Stepwise mutation of a minibinder against an HTH gntR-type domain-containing protein

The starting design was a 93-residue helical minibinder that laid its first and fourth helices against an HTH gntR-type domain-containing protein. All structures and binding outcomes described here were computed, and none came from an experiment.

Target: MVRVDPNSSVPPFEQVRTAYAERINDGTLPVGAKLPTVRKLAEDLGIAPNTVAKAYRELEEAGLIETRGRAGTFVSAVGDESRERARQAAADYAALTRKLGLGRDEAKAIVDAALG

Starting design: DDEEILAWILMRLWKYVYFDLKEAIKNGASEELLEMLRRNLAKISEMRESPGKTRKEVLEFVRDVRKDAEGFPEVSPELREEIEQAIAILESQ

Computed backbone of the complex, before any changes:
């Protein structure tokens, strides 16, 4: 459960945003998990709904959460799935470079050129 | 600052009305319900594009959306909750 420290020098909205971002990034809050409504979370934390809304908006702008039609707010699959696909592609590339006998520096240079 | 949160509220509200409209069309809902949903979808779009809109103007607008929705028991619980959430956000400062 996310908590807010009223004695912190960090604004409440930033505490909420950071706590959710950390839990999403470390997998404690998994892809597809449903977040509470703004009203529910504001009530639970004892802070203004506008403060929670600001945190949620920033999380959504960062691609960490998403609104799914009218079903509510969820941890975004797009960013996590994209990273997993990227990791797999990198593993495949590494296997290919080993098969072709490419050195590490040359393999990295090829990727750098492709990234632009 | 207010501009970003107002845009966020209106974008979410648009999505909830849009999905209610899609479901209402699929289910063969009354023309009265379809017209209310279409009208509000158009009004939300117009409000989203309105330059210099204020928190008070958006609050009054969402209250009008709530009033329209109150006339139709078929409006989803999800859309009702999003309306109330938007009002709660707009009323908190």
């Amino acid at each position: 459960m996310v908590r807010v420290d009223p004695n912190s020098s960090v604004p409440p909205f930033e505490q909420v945003r950071t706590a959710y971002a950390e839990r999403i990034n470390d997998g404690t809050l998994p892809v597809g998990a449903k977040l509470p409504t703004v009203r529910k979370l504001a009530e639970d934390l004892g802070i203004a709904p506008n403060t929670v809304a600001k945190a949620y908006r920033e999380l959504e702008e960062a691609g960490l959460i998403e609104t799914r039609g009218r079903a509510g707010t969820f941890v975004s699959a797009v960013g996590d799935e994209s990273r997993e696909r990227a990791r797999q592609a990198a593993a495949d590339y590494a296997a290919l470079t080993r098969k072709l006998g490419l050195g590490r520096d040359e393999a990295k240079a090829i990727v750098d050129a492709a990234l632009g | 600052d207010d501009e970003e949160i107002l845009a966020w509220i209106l974008m979410r509200l648009w999505k909830y009305v849009y999905f209610d409209l899609k479901e209402a069309i699929k289910n063969g809902a009354s023309e009265e319900l379809l017209e209310m949903l279409r009208r509000n979808l158009a009004k939300i779009s117009e409000m989203r594009e309105s330059p210099g809109k204020t928190r008070k103007e958006v609050l009054e607008f969402v209250r009008d959306v709530r009033k329209d929705a109150e006339g139709f028991p078929e409006v989803s619980p999800e859309l009702r909750e999003e309306i109330e959430q938007a009002i709660a956000i707009l009323e908190s400062q």

Helix 1 ran from the target helix bearing Ala53, Tyr56, Arg57 and Glu60 to the strands and loop around target Arg70. Helix 4 covered target Val38, Arg39, Pro49 and Asn50. Each step mutated the reference, meaning the best design so far. Below, residues belong to the binder unless labelled as the target's.

Step 1 made Trp8→Tyr/Ser92→Ile. Trp8 lay against target Ala53, Tyr56 and Arg57 and hydrogen-bonded to target Glu60, while Ser92 met target Pro49 and the backbone of target Asn50. The variant was a far poorer predicted binder. It could not be placed reliably, and the two effects were not separable here.

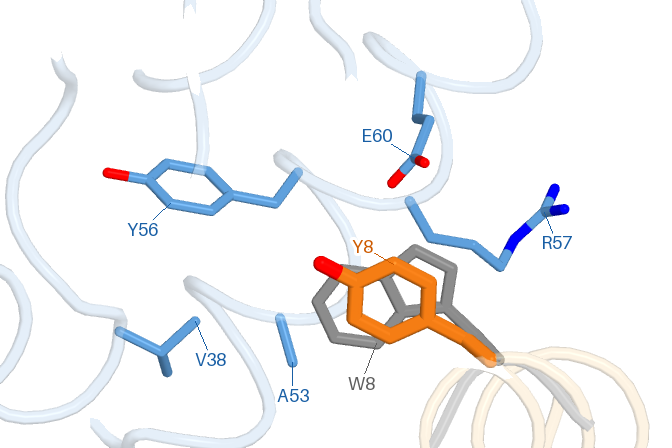
Trp8→Tyr overlaid on the earlier pose, with the old side chain gray, the new one orange, and target residues including Tyr56, Arg57 and Glu60 blue. These views use one predicted model apiece and draw its polar contacts as dashes; the text counts only contacts that most of the models share.

Step 2 combined Met11→Arg/Glu23→Tyr/Gln85→His/Ser92→Glu. Met11 and Glu23 only grazed the target, whereas Gln85 hydrogen-bonded to the backbone of target Val38 and Arg39, and Ser92 to that of target Asn50. This set greatly underperformed in silico. No dependable pose emerged, though disrupted backbone bonds were a possible cause.

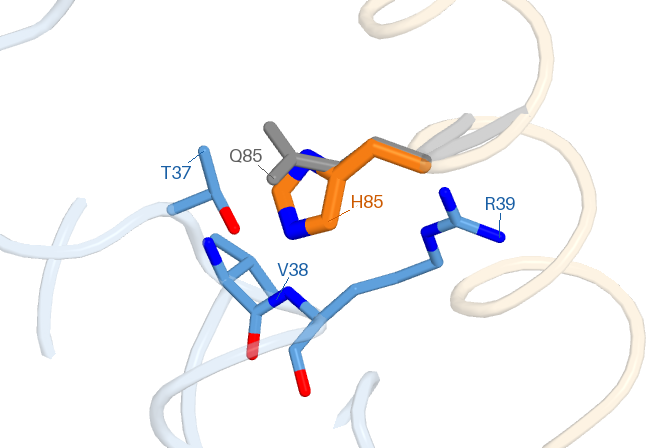
Gln85→His overlaid on the earlier pose, beside target Thr37, Val38 and Arg39.

In step 3, Ile5→Asn/Arg12→Gln replaced an isoleucine resting on target Ala53, Lys54 and Arg57 and an arginine hydrogen-bonded to target Thr67 and Thr73. The result was a poorer predicted binder, with an uncertain pose. Either reduced hydrophobic packing or shorter reach could have been responsible.

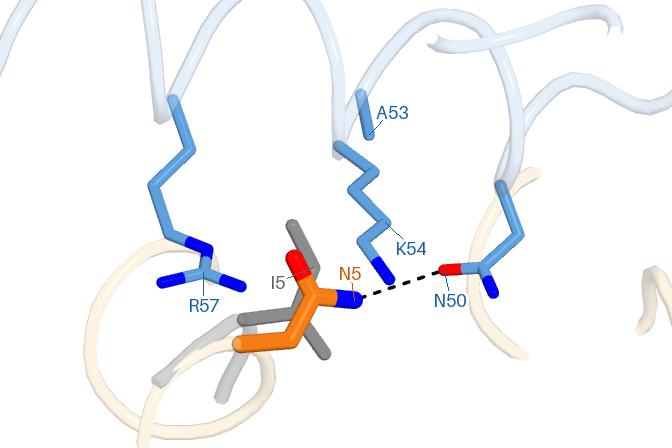
Ile5→Asn with target Ala53, Lys54 and Arg57.

Step 4, Arg12→Asn/Ala88→Glu, changed the same arginine and an alanine lying against target Pro49. It underperformed by a wide margin in silico and had no reliable placement. Asparagine may have fallen short of the target threonines, or glutamate may have crowded the proline.

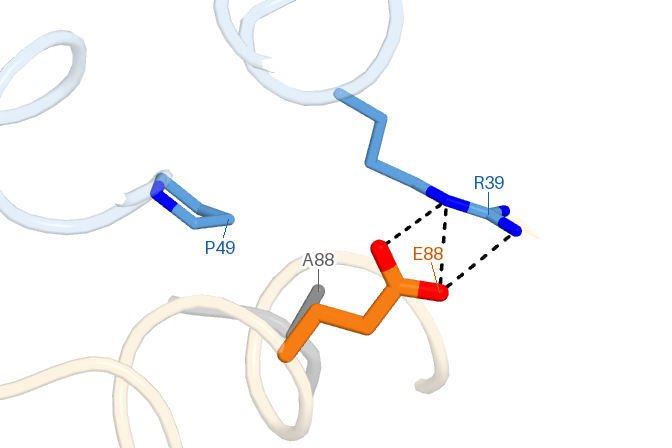
Ala88→Glu with target Arg39 and Pro49.

Step 5 made Trp8→Tyr alone, exchanging the ring that lay along the target helix. Predicted binding was far poorer, with no trustworthy pose. This mutation was thus sufficient for a loss like that of step 1, perhaps because a phenol covers less surface than an indole.

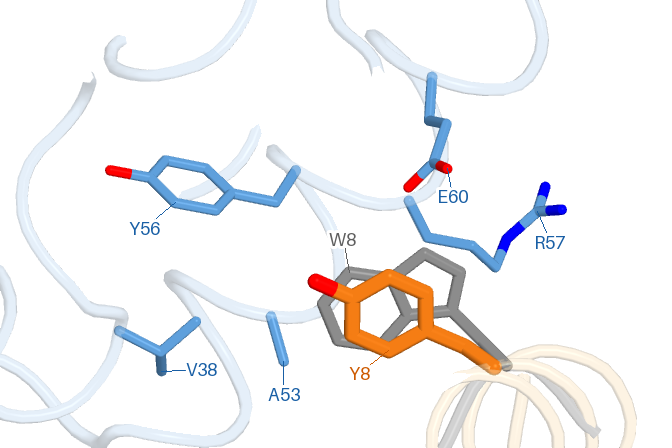
Trp8→Tyr overlaid on the earlier pose, beside target Ala53, Tyr56, Arg57 and Glu60.

In step 6, Asp20→Asn neutralized a salt-bridge partner of target Arg70. The variant performed about as well as the reference in silico and was not kept. Asn20 made no lasting contact, Tyr16 shifted from target Arg70 to Gly69, and Arg12 settled against target Thr67. The bridge appeared dispensable in this setting.

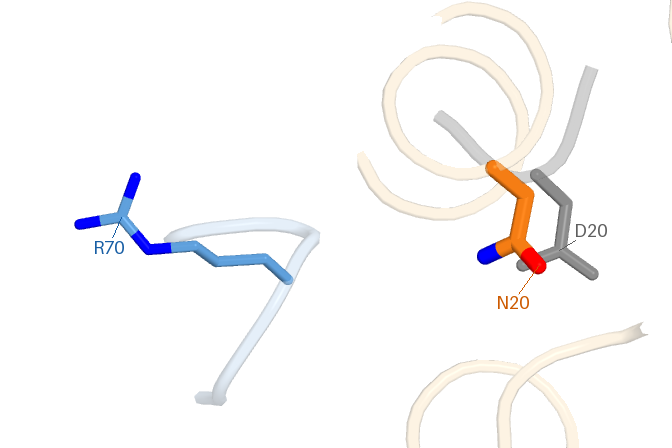
Asp20→Asn with target Arg70.

Step 7 introduced Arg12→His/Tyr16→Trp/Phe19→Leu/Glu78→Gly. Arg12 bonded to the target threonines, and the other residues all leaned on target Arg70. The combination was a much poorer predicted binder. Without a credible pose, the loss could not be traced to any one mutation.

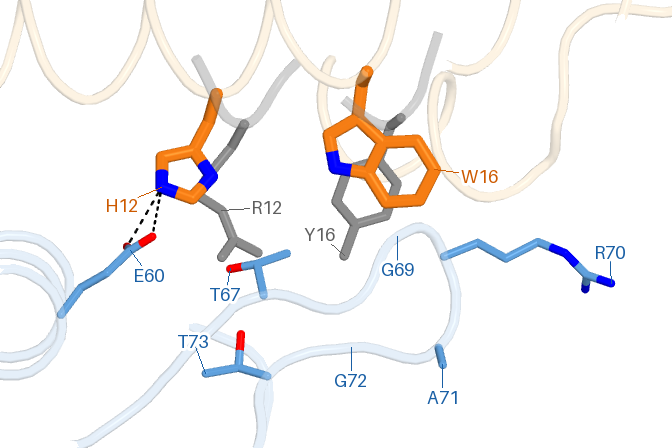
Tyr16→Trp and Arg12→His with target Glu60, Thr67, Arg70 and Thr73.

Step 8, Glu84→Arg, reversed a helix 4 charge that only brushed target Arg39. It underperformed severely in silico. The pose was unresolved, but repulsion between neighbouring arginines would explain why so marginal a contact mattered.

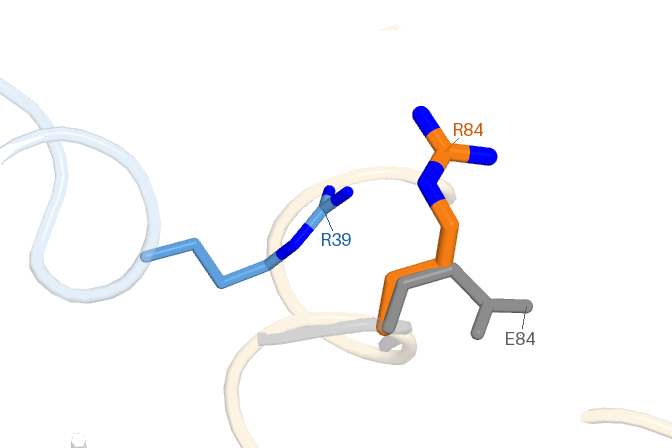
Glu84→Arg with target Arg39.

In step 9, Glu78→Trp replaced a helix 4 residue lying against target Arg70. This gave a poorer predicted binder with no settled pose. The indole may have been too bulky, or the acid may have helped offset the arginine's charge.

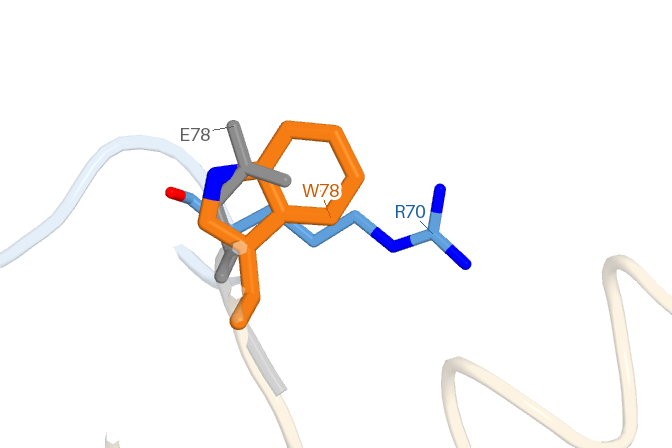
Glu78→Trp with target Arg70.

Step 10, Phe19→Gly, removed a helix 1 ring that rested on target Gly69 and Arg70. The variant outperformed the reference in silico and replaced it. Gly19 hardly reached the target, but Tyr16 gained contact with target Gly69, Arg12 packed against target Thr67, and Lys15 bonded to that threonine's backbone. Removing the ring probably let its neighbours fit the target loop more closely.

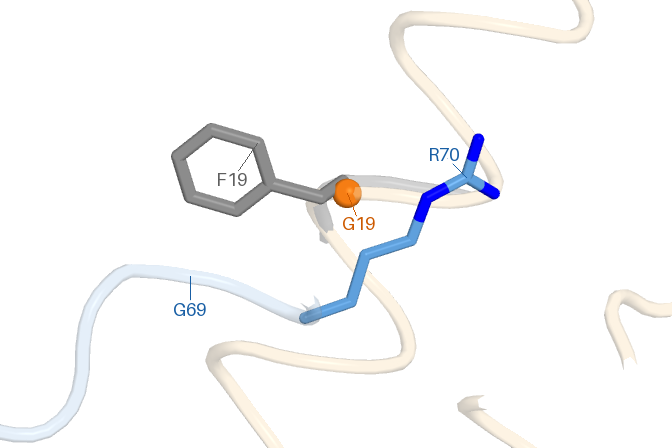
Phe19→Gly with target Gly69 and Arg70.

In step 11, Glu4→Gln altered a residue salt-bridged to target Arg57. Predicted binding was essentially unchanged, and Glu4 stayed. Gln4 still lay against the arginine and hydrogen-bonded to it, suggesting that a neutral polar partner sufficed.

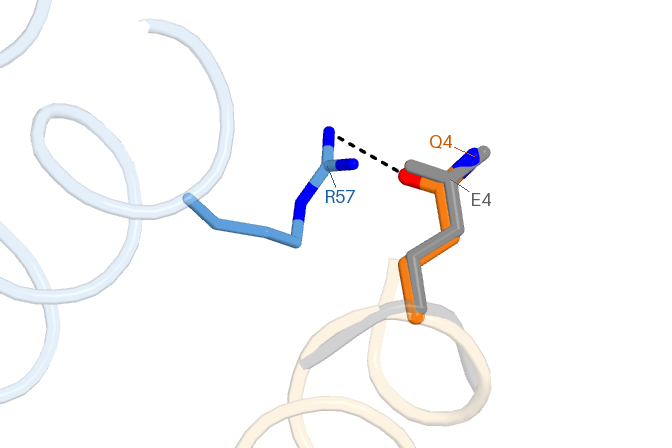
Glu4→Gln with target Arg57.

Step 12 made Gln85→Asp, where glutamine bonded to the backbone of target Val38 and Arg39. This was a better predicted binder and became the reference. Asp85 preserved those bonds and added packing and a salt bridge with target Arg39, while Glu81 reached target Thr37. A short carboxylate likely suited this spot, where backbone amides at the start of a target helix adjoin a positive side chain.

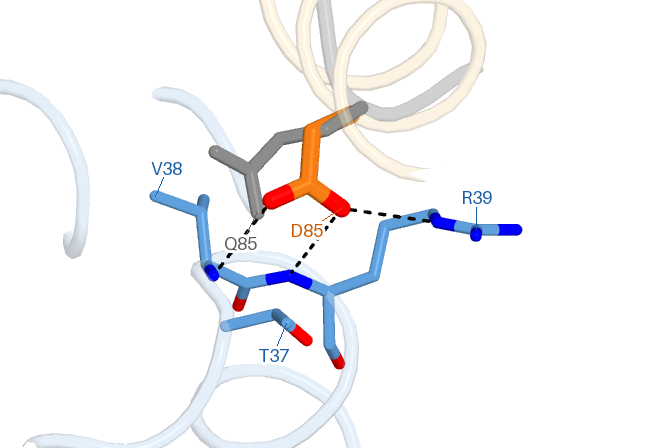
Gln85→Asp with target Thr37, Val38 and Arg39.

Step 13 combined Tyr16→Phe/Glu23→Tyr/Glu46→Ala/Glu81→Asp. Tyr16 touched target Gly69 and Arg70, Glu23 touched target Arg70, Glu81 touched target Thr37, and Glu46 had no regular partner. The set outperformed the reference in silico and was carried forward whole. Phe16 extended its contacts to target Thr67 and Gly72, Tyr23 lay on target Arg70, and Asp81 added a salt bridge to target Arg39. Ala46 stayed clear of the target, and Lys15 lost its backbone bond. Closer loop packing and the added charge pair were plausible contributors, but neither was isolated.

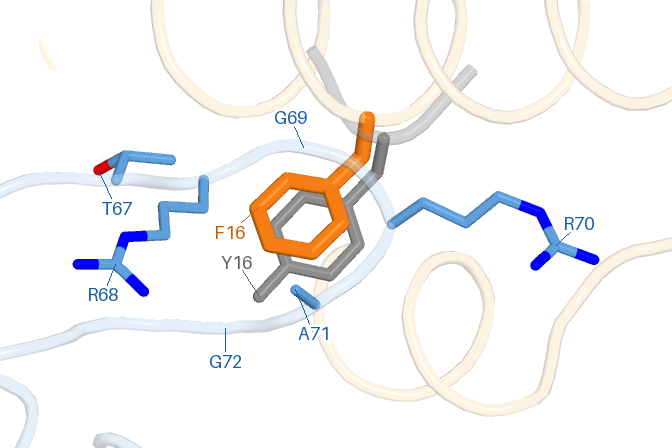
Tyr16→Phe with target Thr67, Gly69, Arg70 and Gly72.

Step 14 made Glu4→Met/Arg12→Ala/Phe16→Ile/Glu84→Asp. Glu4 paired with target Arg57, Arg12 now engaged target Glu60 as well as the threonines, Phe16 covered the target loop, and Glu84 touched target Arg39. A far poorer predicted binder resulted, with no dependable pose. Losing the polar bonds of Arg12 or the flat ring of Phe16 could have contributed.

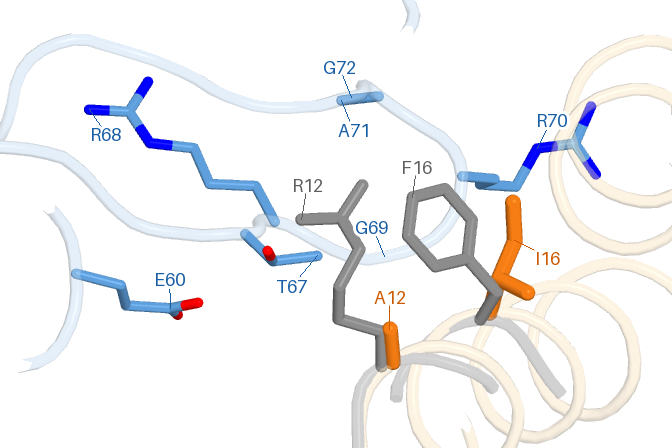
Phe16→Ile and Arg12→Ala with target Glu60, Thr67, Gly69 and Arg70.

In step 15, Arg12→Val alone changed the partner of target Glu60, Thr67 and Thr73. The variant underperformed heavily in silico. Val12 scarcely reached target Glu60 and Thr67, and a new salt bridge from Lys15 to target Glu60 did not compensate. Arginine's length and hydrogen-bond donors appeared necessary, consistent with every earlier variant that replaced it.

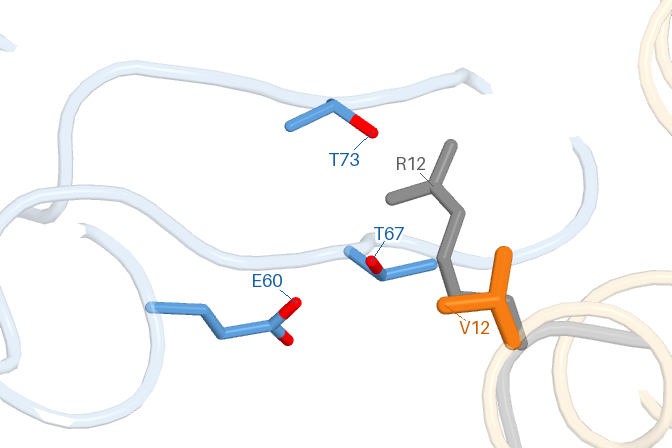
Arg12→Val with target Glu60, Thr67 and Thr73.

Step 16, Trp8→Tyr/Arg55→Leu, changed the ring on the target helix and a helix 3 residue hydrogen-bonded to target Asn50. The pair gave a poorer predicted binder. Tyr8 retained the bond to target Glu60 but no longer covered target Ala53, and Leu55 had no stable contact. The reduced coverage fitted step 5, although the share due to Leu55 was unknown.

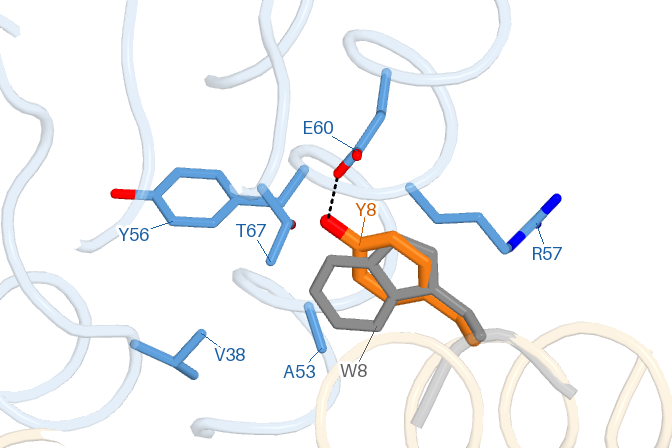
Trp8→Tyr with target Ala53, Tyr56, Arg57 and Glu60.

Step 17 made Asp1→Gly/Arg55→Ser. Asp1 had no persistent target contact, and Arg55 bonded to target Asn50. The variant was a better predicted binder and became the reference. Neither new residue engaged the target, but Gln93 now hydrogen-bonded to target Asn50 and Ile5 regained contact with target Arg57. A smaller residue at position 55 may have made room for the binder's C-terminus, though an effect of Gly1 could not be excluded.

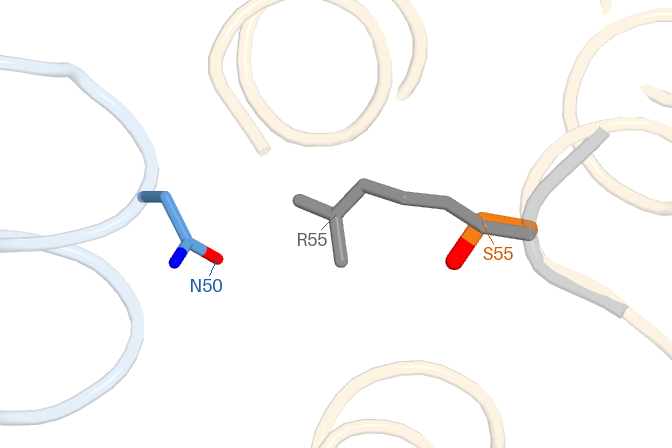
Arg55→Ser with target Asn50.

Step 18 combined Phe16→Tyr/Asp20→Glu/Tyr23→Glu/Ser55→Arg. The first three positions surrounded target Arg70, while Ser55 was free of the target. In silico, the variant underperformed the reference. Glu20 kept the salt bridge, Glu23 kept its packing, and Arg55 bonded to target Asn50 again. However, Tyr16 missed target Gly72, and Ser76, Glu78 and Gln93 each lost some packing. The decline plausibly reflected partial reversal of steps 13 and 17.

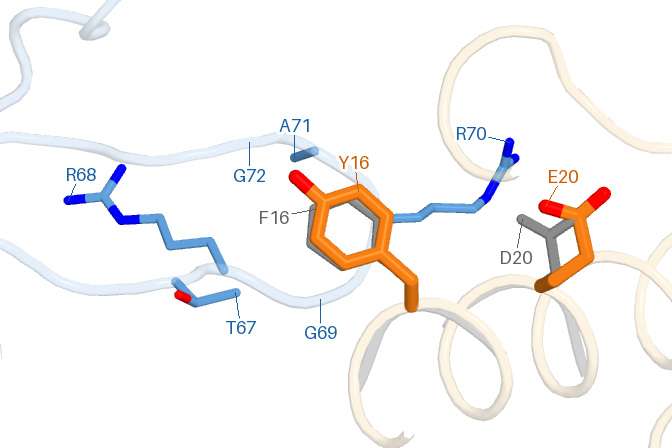
Phe16→Tyr and Asp20→Glu with target Thr67, Gly69, Arg70 and Gly72.

In step 19, Glu84→Gln/Asp85→Thr replaced two acids beside target Arg39, one touching it and the other salt-bridged to it. Predicted binding was far poorer. Thr85 still touched target Val38 and Arg39 but lacked the backbone bonds and salt bridge, and Gln84 only skimmed the arginine. As in steps 8 and 12, this patch seemed to favor negative charge.

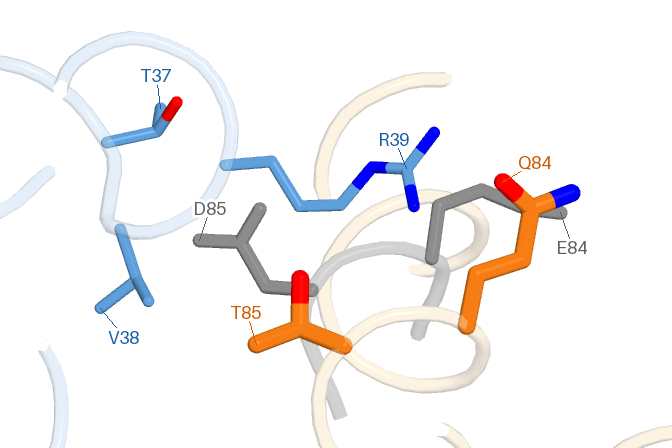
Asp85→Thr and Glu84→Gln with target Thr37, Val38 and Arg39.

The best design overall came from step 17 and carried Asp1→Gly/Tyr16→Phe/Phe19→Gly/Glu23→Tyr/Glu46→Ala/Arg55→Ser/Glu81→Asp/Gln85→Asp. It was a far better predicted binder than the starting design, and its interface was modelled with confidence.

Final design: GDEEILAWILMRLWKFVYGDLKYAIKNGASEELLEMLRRNLAKISAMRESPGKTSKEVLEFVRDVRKDAEGFPEVSPELRDEIEDAIAILESQ

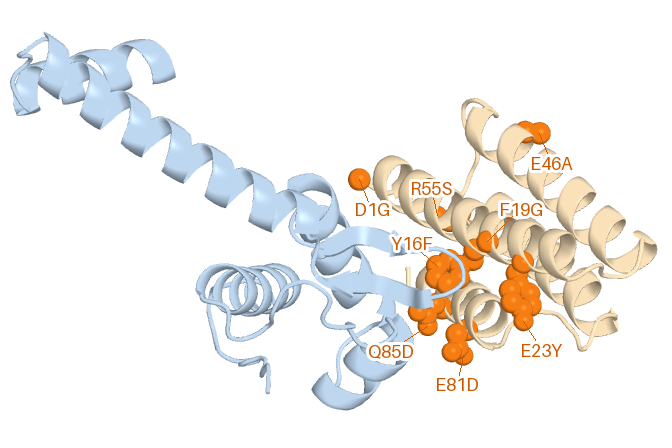
The final complex, with the target pale blue, the binder pale orange, and side chains that differ from the start as orange spheres.

On helix 1, the predictions favored tryptophan at position 8, spanning target Ala53 to Glu60, and arginine at position 12, reaching target Thr67 and Thr73. Beside the target's Arg70 loop they preferred glycine to phenylalanine at position 19. On helix 4 they favored acids around target Arg39, most clearly an aspartate at position 85 that also accepted backbone hydrogen bonds. Phe16, Tyr23, Ser55 and Asp81 were supported only in combinations. Ile5 and Ile89 supplied hydrophobic contact but were never varied alone, while positions 4 and 20 each tolerated a neutral amide. The predictions argued against shrinking Trp8 or Arg12, placing a bulky ring at position 78, making position 84 positive, and neutralizing positions 84 and 85 together.